# Tuning a nanobody against a bacterial carrier domain-containing protein

The target is a bacterial carrier domain-containing protein, or possibly one domain of it, and the binder is a 115-residue nanobody.

Target sequence: MHDKLVLLFADELDVDPATLNDASSPDTVDSWDSLAAMRLVAAIETVFSVSLSARDVMRMRTIGIAREVLQAKGADI

Starting nanobody: QLQLVESGGGLVQAGGSMRLSCAASRNITDYVVGWHRQAPGKQRELVAKIYSSVITYADSVKGRFTISRDNTKNTVYLQMNSLKVEDTAVYYCAAVDKFTGQQYWGQGTQVTVSS

Modelled complex:
Amino acid sequence: MHDKLVLLFADELDVDPATLNDASSPDTVDSWDSLAAMRLVAAIETVFSVSLSARDVMRMRTIGIAREVLQAKGADI
Amino acid sequence: QLQLVESGGGLVQAGGSMRLSCAASRNITDYVVGWHRQAPGKQRELVAKIYSSVITYADSVKGRFTISRDNTKNTVYLQMNSLKVEDTAVYYCAAVDKFTGQQYWGQGTQVTVSS
């Protein structure tokens, strides 16, 4: 039942995908620290074949915002 | 540098099955690894790719092919079932470093599906 983006976040954060949603953020997920954030950006760029600007990264405070950014770039979510 | 070696190709009858292996020279955790194929006179196309639990298939192979990874062996597999003559191609393993974007390619393995 989980989309590719939620699965990617769950894998990188080492959490059950069922605990994640579009409101999930570094404030709600303990494993989402600065190193994990860097790993998430790298994984997203490579898995979805997109380039994320510094502005894109700074905006991506939740999974929901990450989804919006990726949809705007035409990613196959 | 990362080296990729494909194996398992050959001749198979239509409707048959075949498994390809892609052995990597080191740990592939930080790579998106996939299979591409190139039929004579055609452009190379993505067949399947895998990163962690995230998998993508080309529409033409969904339900017939399965990509999997064994991290203990640094190996990625492509199980091909219900093979069709249209699946005849050279199959290449490719890996993309998620941090640098650098691409690495194997030399390819021929898959020939006869009717």
């Amino acid at each position: 039942m989980h989309d590719k983006l939620v699965l990617l976040f769950a894998d990188e954060l080492d959490v059950d995908p069922a605990t994640l949603n579009d409101a999930s953020s570094p404030d709600t997920v303990d494993s989402w620290d600065s190193l994990a954030a860097m790993r998430l950006v790298a994984a997203i760029e490579t898995v979805f074949s997109v380039s994320l600007s510094a502005r894109d990264v700074m905006r991506m405070r939740t999974i929901g915002i990450a989804r919006e950014v990726l949809q705007a770039k035409g990613a196959d979510i | 540098q990362l080296q990729l070696v494909e194996s398992g190709g050959g001749l198979v009858q239509a409707g048959g099955s075949m498994r390809l292996s892609c052995a990597a020279s080191r740990n592939i955790t930080d790579y998106v690894v996939g299979w591409h194929r190139q039929a004579p006179g055609k452009q190379r196309e993505l067949v399947a790719k895998i990163y962690s639990s995230v998998i993508t298939y080309a529409d033409s192979v969904k339900g017939r092919f399965t990509i999997s990874r064994d991290n203990t062996k640094n190996t990625v597999y492509l199980q091909m079932n219900s093979l069709k003559v249209e699946d005849t191609a050279v199959y290449y393993c490719a890996a993309v470093d998620k941090f640098t974007g650098q691409q690495y390619w194997g030399q390819g393995t021929q898959v020939t599906v006869s009717s």

Every structure and binding change here is a computational prediction rather than a measurement. Numbering runs sequentially along each chain and follows no antibody scheme.

The site is mostly helical. In the nanobody's second binding loop, CDR2, V54 rests against target K4, L7 and L8, and Y51 against target L8, E12 and V47. Hydrogen bonds link binder Y51 to target E12, binder S52 and S53 to target D11, binder T56 to target K4, and binder K49 to the backbone of target V47.

From CDR1, V32 meets target T46 and V47. From CDR3, V96, K98 and F99 cover target A42, A43 and T46, with K98 also forming a salt bridge to target E12.

Each candidate is made from the best design so far, and its mutations carry forward only if it ranks higher.

## 1. I55L/K98R

After I55L/K98R, the predicted affinity for the target is lower. Binder I55 only grazes target K4, whereas K98 pairs with target E12, lies along A42, A43 and T46, and makes a backbone hydrogen bond with T46. The candidate cannot be placed reliably on the target, so its contacts are unknown, and neither mutation can be blamed alone.

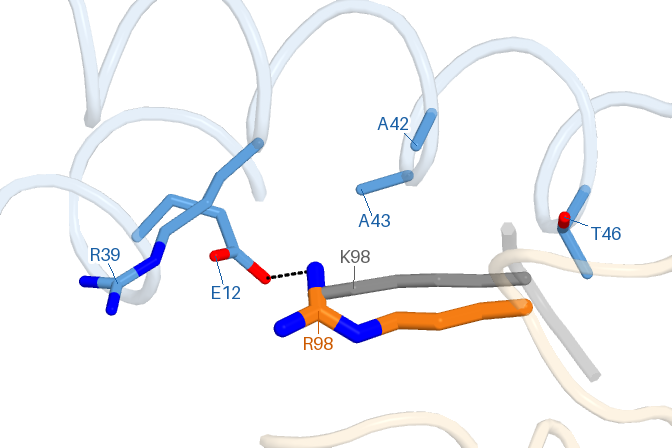
K98R beside target E12, R39, A42, A43 and T46, with the old side chain gray, the new one orange and target residues blue. Dashes in these pictures mark polar contacts in a single prediction; only those that persist from model to model count as bonds in the text.

## 2. S52G

Following S52G, the nanobody is expected to bind much more tightly. Serine hydrogen-bonds to target D11 and rests against it, while glycine hardly reaches it. Elsewhere, binder D30 gains a salt bridge to target R39 and binder S53 settles against target L7. Less favorably, binder Y51 leaves target L8, and binder K98 nears the like charge of R39.

Removing the serine may let the loop sit better overall, at the price of a hydrogen bond. S52G is carried forward.

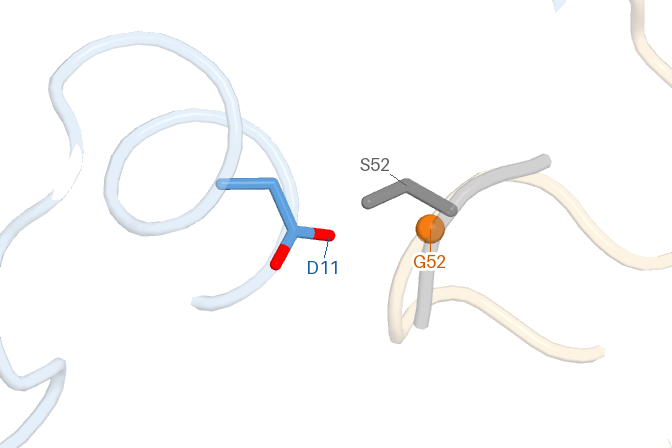
S52G beside target D11.

## 3. V54A/K98H

Benchmarked against the best design so far, V54A/K98H ranks far lower for predicted binding. No dependable bound structure emerges. Alanine would offer less surface than valine to target K4, L7 and L8, and histidine lacks lysine's reach along target A42, A43 and T46. Either change could be responsible.

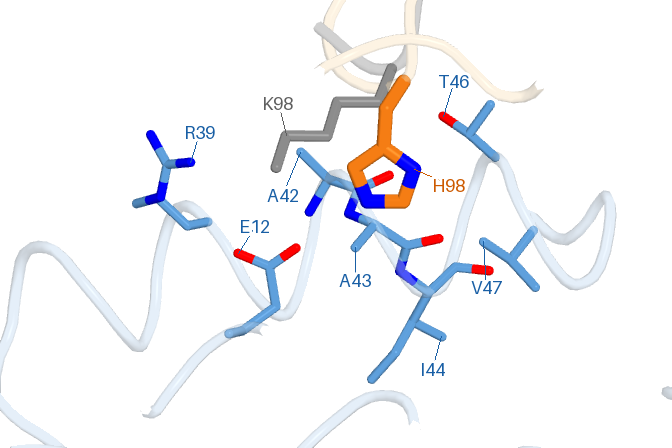
K98H laid onto the earlier design's pose, near target E12, R39, A42, A43 and T46.

## 4. T56I

T56I is predicted to be beneficial for binding, relative to the best design so far. Threonine's hydrogen bond to target K4 gives way to isoleucine packing against K4 and F48. Binder K49 also gains a hydrogen bond to target S49, while target R39 loses both its salt bridge with binder D30 and its closeness to binder K98.

Lysine's long hydrocarbon stem and a phenylalanine ring plausibly make a good seat for a nonpolar side chain. T56I joins S52G.

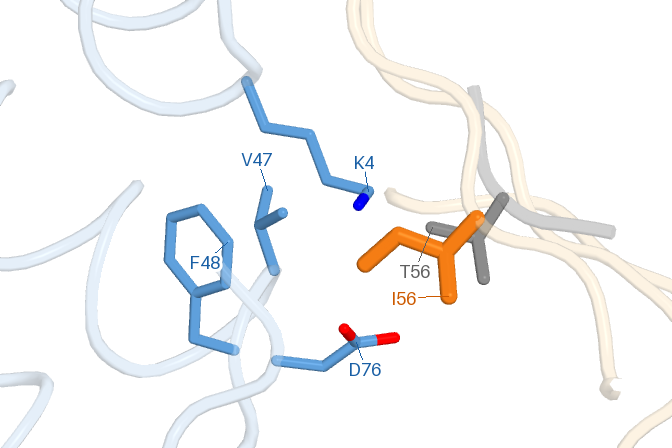
T56I among target K4, V47, F48 and D76.

## 5. V32A

After V32A, the computed affinity is lower. This CDR1 valine sits against target T46 and V47, but alanine only brushes T46. Binder Y51 and K98 also lose packing against target E12 and T46 respectively, although binder V54 picks up target V47. Valine's extra methyl groups seem to keep this part of the interface snug.

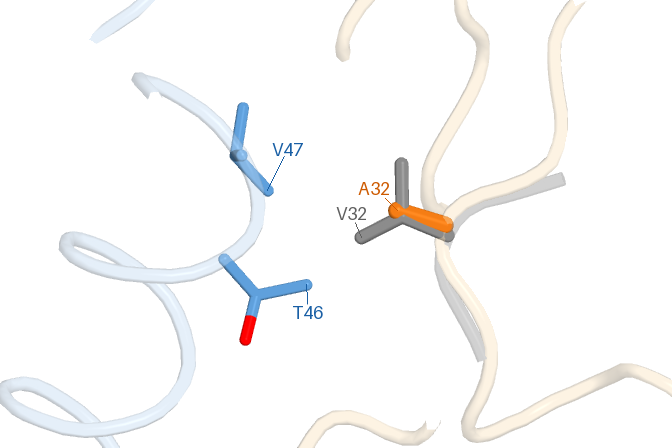
V32A beside target T46 and V47.

## 6. S53R/V54I

Following S53R/V54I, the nanobody is predicted to bind far less tightly. Arginine swaps serine's hydrogen bonds with target D11 for a salt bridge, and isoleucine keeps valine's partners, target K4, L7 and L8. Farther away, binder Y51 loses target A43 and binder F99 loses target A42. Added bulk may shift the binder, though the two mutations' effects cannot be separated.

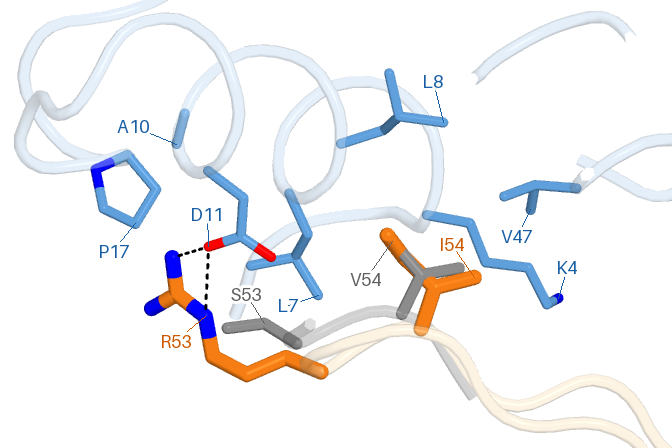
S53R/V54I near target K4, L7, L8 and D11.

## 7. V32K

Against the best design so far, V32K ranks much lower for modelled binding. There is no trustworthy pose to inspect. Valine fits against target T46 and V47, and a long, charged lysine probably suits that uncharged patch poorly.

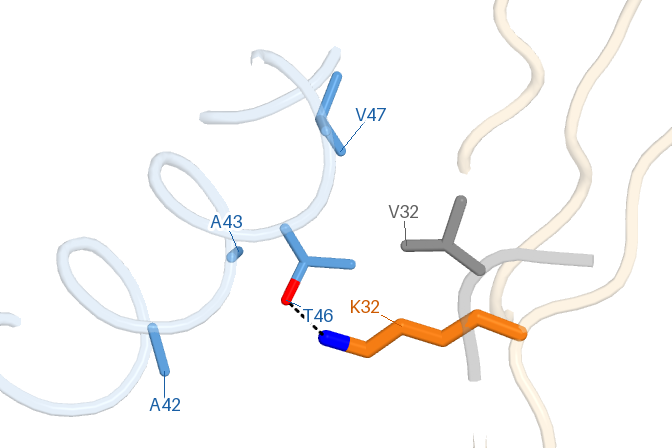
V32K near target A42, A43, T46 and V47.

## 8. S53K

S53K is expected to be detrimental to binding. Lysine keeps the contact with target L7 and the backbone hydrogen bond to target D11, but replaces serine's side-chain hydrogen bond with packing and a salt bridge to D11. Opposite charges look attractive on paper, yet a short hydroxyl may serve better here than a flexible chain that must be held still.

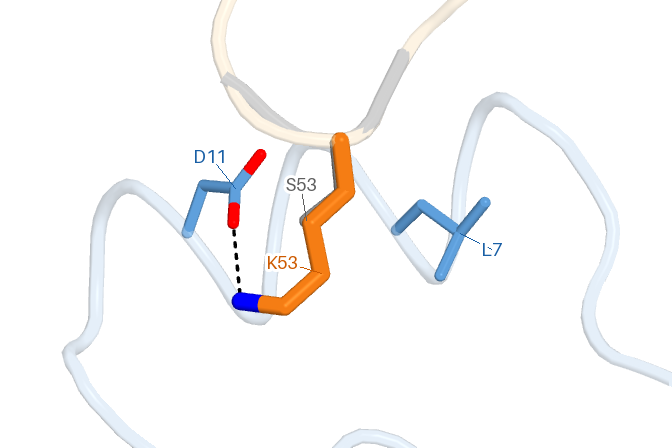
S53K beside target L7 and D11.

## 9. G52K/I55E

After G52K/I55E, the predicted affinity is higher. Where glycine scarcely met target D11, lysine lies against it and forms a salt bridge with target E12. Binder position 55 only skims target K4 before and after, and binder I56 adds a contact with target V47.

The contacts point to lysine complementing the acidic pair, but neither mutation is tested alone. Position 52 evidently need not be tiny. Both are kept, so the best design so far carries K52, E55 and I56.

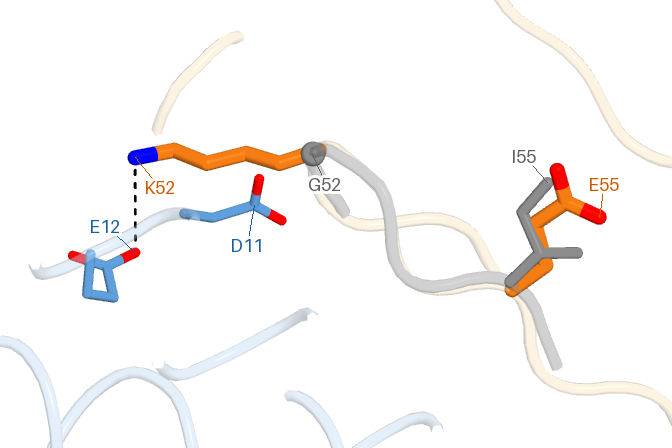
G52K/I55E with target D11 and E12.

## 10. S53Y/I56F

Following S53Y/I56F, the nanobody is expected to bind much less tightly. Tyrosine finds no stable contact to replace serine's hold on target L7 and D11. Phenylalanine keeps target K4, V47 and F48 and reaches D76 as well.

Nearby, binder K52 switches its salt bridge from target E12 to D11, and binder Y51 trades packing against target E12 and A43 for L8. Losing the serine is a plausible cause, but the larger ring at 56 may contribute.

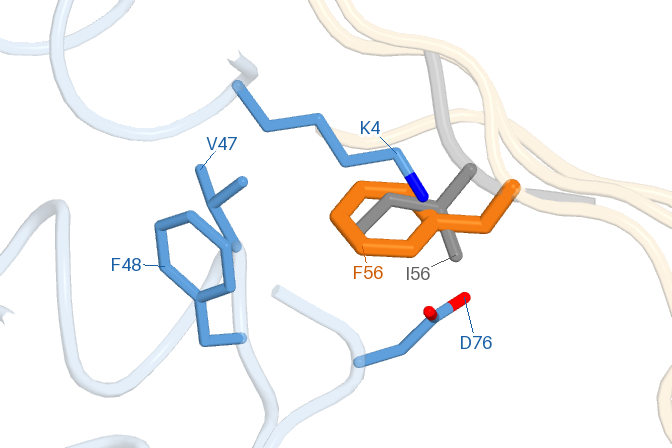
I56F among target K4, V47, F48 and D76.

## 11. Y51I

Compared with the best design so far, Y51I ranks far lower for predicted binding. Tyrosine hydrogen-bonds to target E12 and presses against E12, A43 and V47, while isoleucine makes only glancing contact with target D11 and V47. Binder K52 also loses its salt bridge, and binder V54 and K98 lose target K4 and A42 respectively. The ring and its hydroxyl appear to organize the surrounding interface.

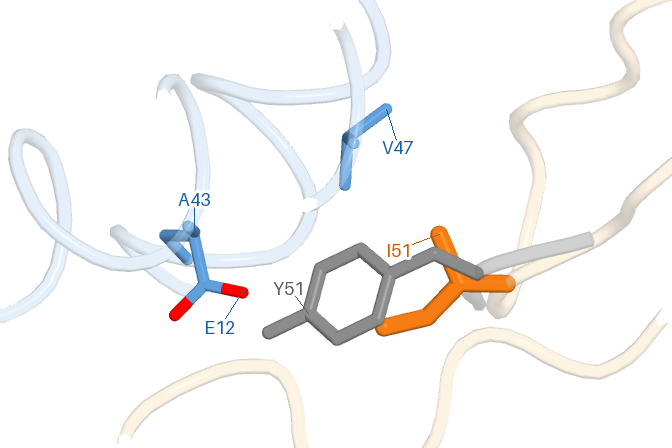
Y51I beside target E12, A43 and V47.

## 12. V54Y/Y57R

V54Y/Y57R is predicted to be strongly detrimental to binding, and its placement on the target is uncertain. Beforehand, binder V54 nestles against target K4, L7 and L8, while binder Y57 just grazes target D76. Crowding at 54 is a reasonable suspicion, which this pair alone cannot confirm.

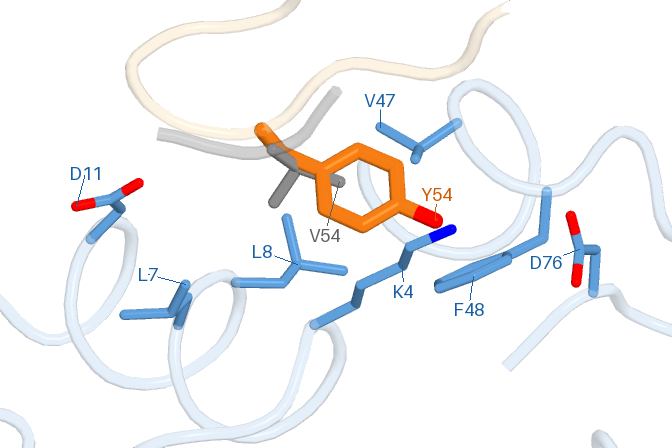
V54Y near target K4, L7, L8 and D11.

## 13. K98F

After K98F, the computed affinity is about the same. Phenylalanine gives up the salt bridge to target E12 and the backbone hydrogen bond with T46, but still covers target A42, A43 and T46 and adds R39.

Other contacts reshuffle: binder K49 gains a hydrogen bond to the backbone of target T46, for example, while binder F99 loses target A42. The gains seem to offset the losses, suggesting that this salt bridge is replaceable. K98 stays.

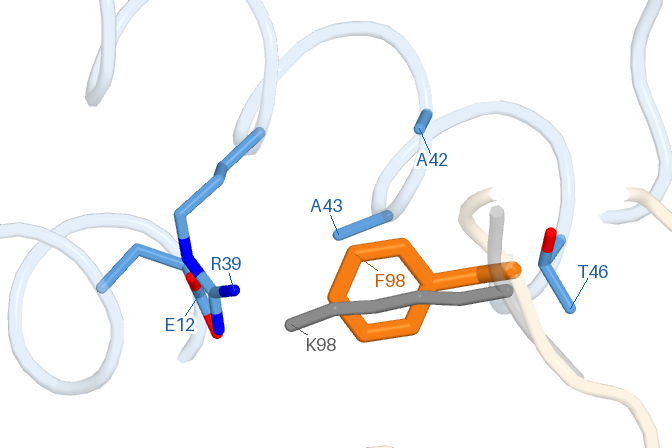
K98F beside target E12, R39, A42, A43 and T46.

## 14. V96S

Following V96S, the nanobody is expected to bind about as tightly as the best design so far. Valine's packing against target T46 fades to a light touch with serine, and binder Y51 gains target L8. This CDR3 contact appears either minor or easily compensated. V96 is retained.

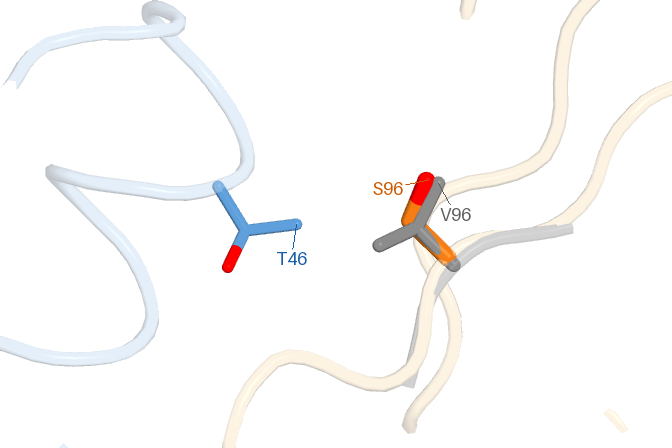
V96S beside target T46.

## 15. V54Y

Benchmarked against the best design so far, V54Y alone ranks far lower for predicted binding. Again the bound arrangement is unresolved, but this time the loss belongs to one mutation and does not need Y57R. The space valine occupies against target K4, L7 and L8 probably cannot take a tyrosine ring.

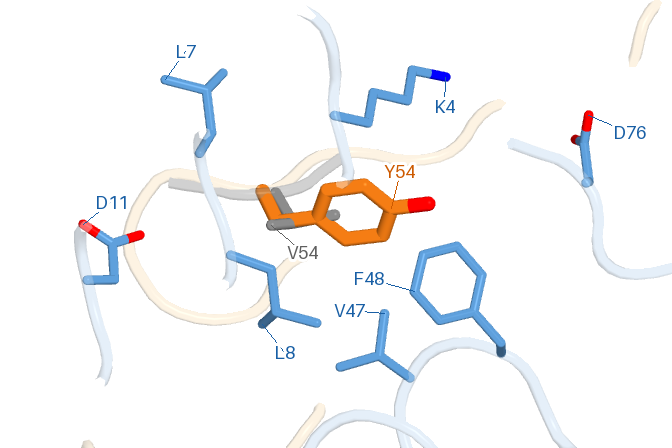
V54Y with target K4, L7, L8, V47 and F48.

## 16. I56Q/K98T

I56Q/K98T is expected to be detrimental to binding. Glutamine keeps target K4 but loses V47 and F48. Threonine retains only the packing against target T46, dropping lysine's other interactions, and binder F99 loses target A42. Both positions shed nonpolar contact, so either or both may explain the decline.

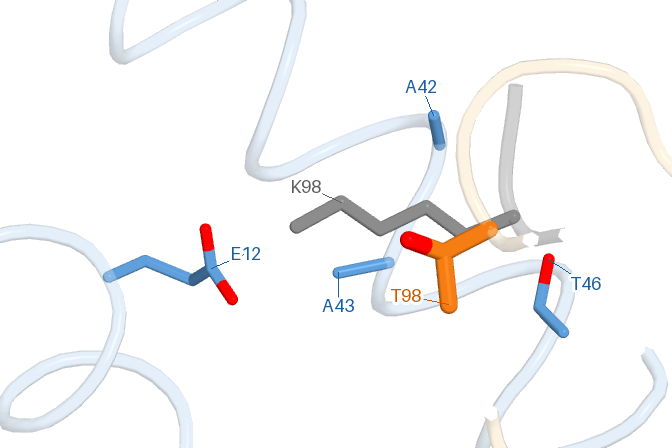
K98T beside target E12, A42, A43 and T46.

## 17. S53K

After S53K, now made alongside K52 and E55, the predicted affinity is much lower. Lysine keeps only the backbone hydrogen bond to target D11, losing serine's side-chain bond and its contact with target L7, while binder Y51 gains target L8.

Unlike in candidate 8, no salt bridge forms in return. The neighboring binder K52 may make a second positive charge harder to place, which would fit the larger penalty.

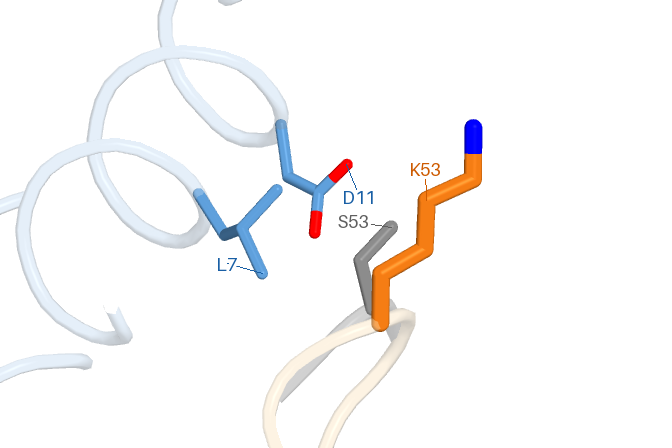
S53K with target L7 and D11.

## 18. S53T/E55P

Following S53T/E55P, the nanobody is predicted to bind far less tightly. Threonine preserves the hydrogen bonds to target D11, though it leans on D11 instead of L7. Proline, like glutamate, hardly contacts target K4. These small shifts do not explain so large a drop. Proline might strain the CDR2 backbone, or threonine's methyl group might fit poorly.

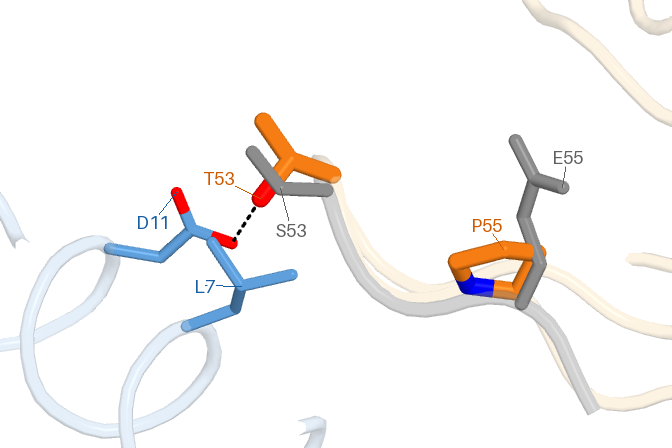
S53T/E55P with target L7 and D11.

## The best design

Candidate 9 is the best overall, differing from the start by S52K/I55E/T56I. It ranks far above the starting nanobody for predicted binding, and its interface is modelled with confidence.

Final nanobody: QLQLVESGGGLVQAGGSMRLSCAASRNITDYVVGWHRQAPGKQRELVAKIYKSVEIYADSVKGRFTISRDNTKNTVYLQMNSLKVEDTAVYYCAAVDKFTGQQYWGQGTQVTVSS

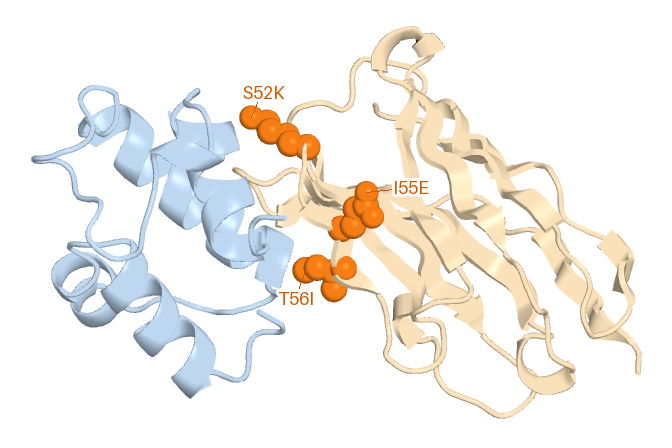
The final complex, with the target pale blue, the binder pale orange and the side chains that differ from the start as orange spheres.

## What this target wants from a binder

The predictions favor an interface centered on CDR2. Facing target D11 and E12, they prefer tyrosine at binder 51, which both packs and hydrogen-bonds, and a small serine at 53. At binder 52, glycine beats serine, and a lysine reaching target E12 does better still when accompanied by glutamate at 55.

Around that polar center, they favor medium-sized nonpolar side chains: valine at binder 54 against target K4, L7 and L8, isoleucine at 56 against target K4, V47 and F48, and valine at 32 against target T46 and V47. CDR3 looks more tolerant, accepting serine at 96 and either lysine or phenylalanine at 98, both of which span target A42, A43 and T46.

The clearest things to avoid in the binder are alanine or lysine at 32, isoleucine at 51, lysine at 53 and tyrosine at 54. Other enlargements at 53 and proline at 55 are suspect too, though they are tested only in pairs. Across this site, predicted binding seems to reward a side chain's fit more reliably than an extra salt bridge or hydrogen bond.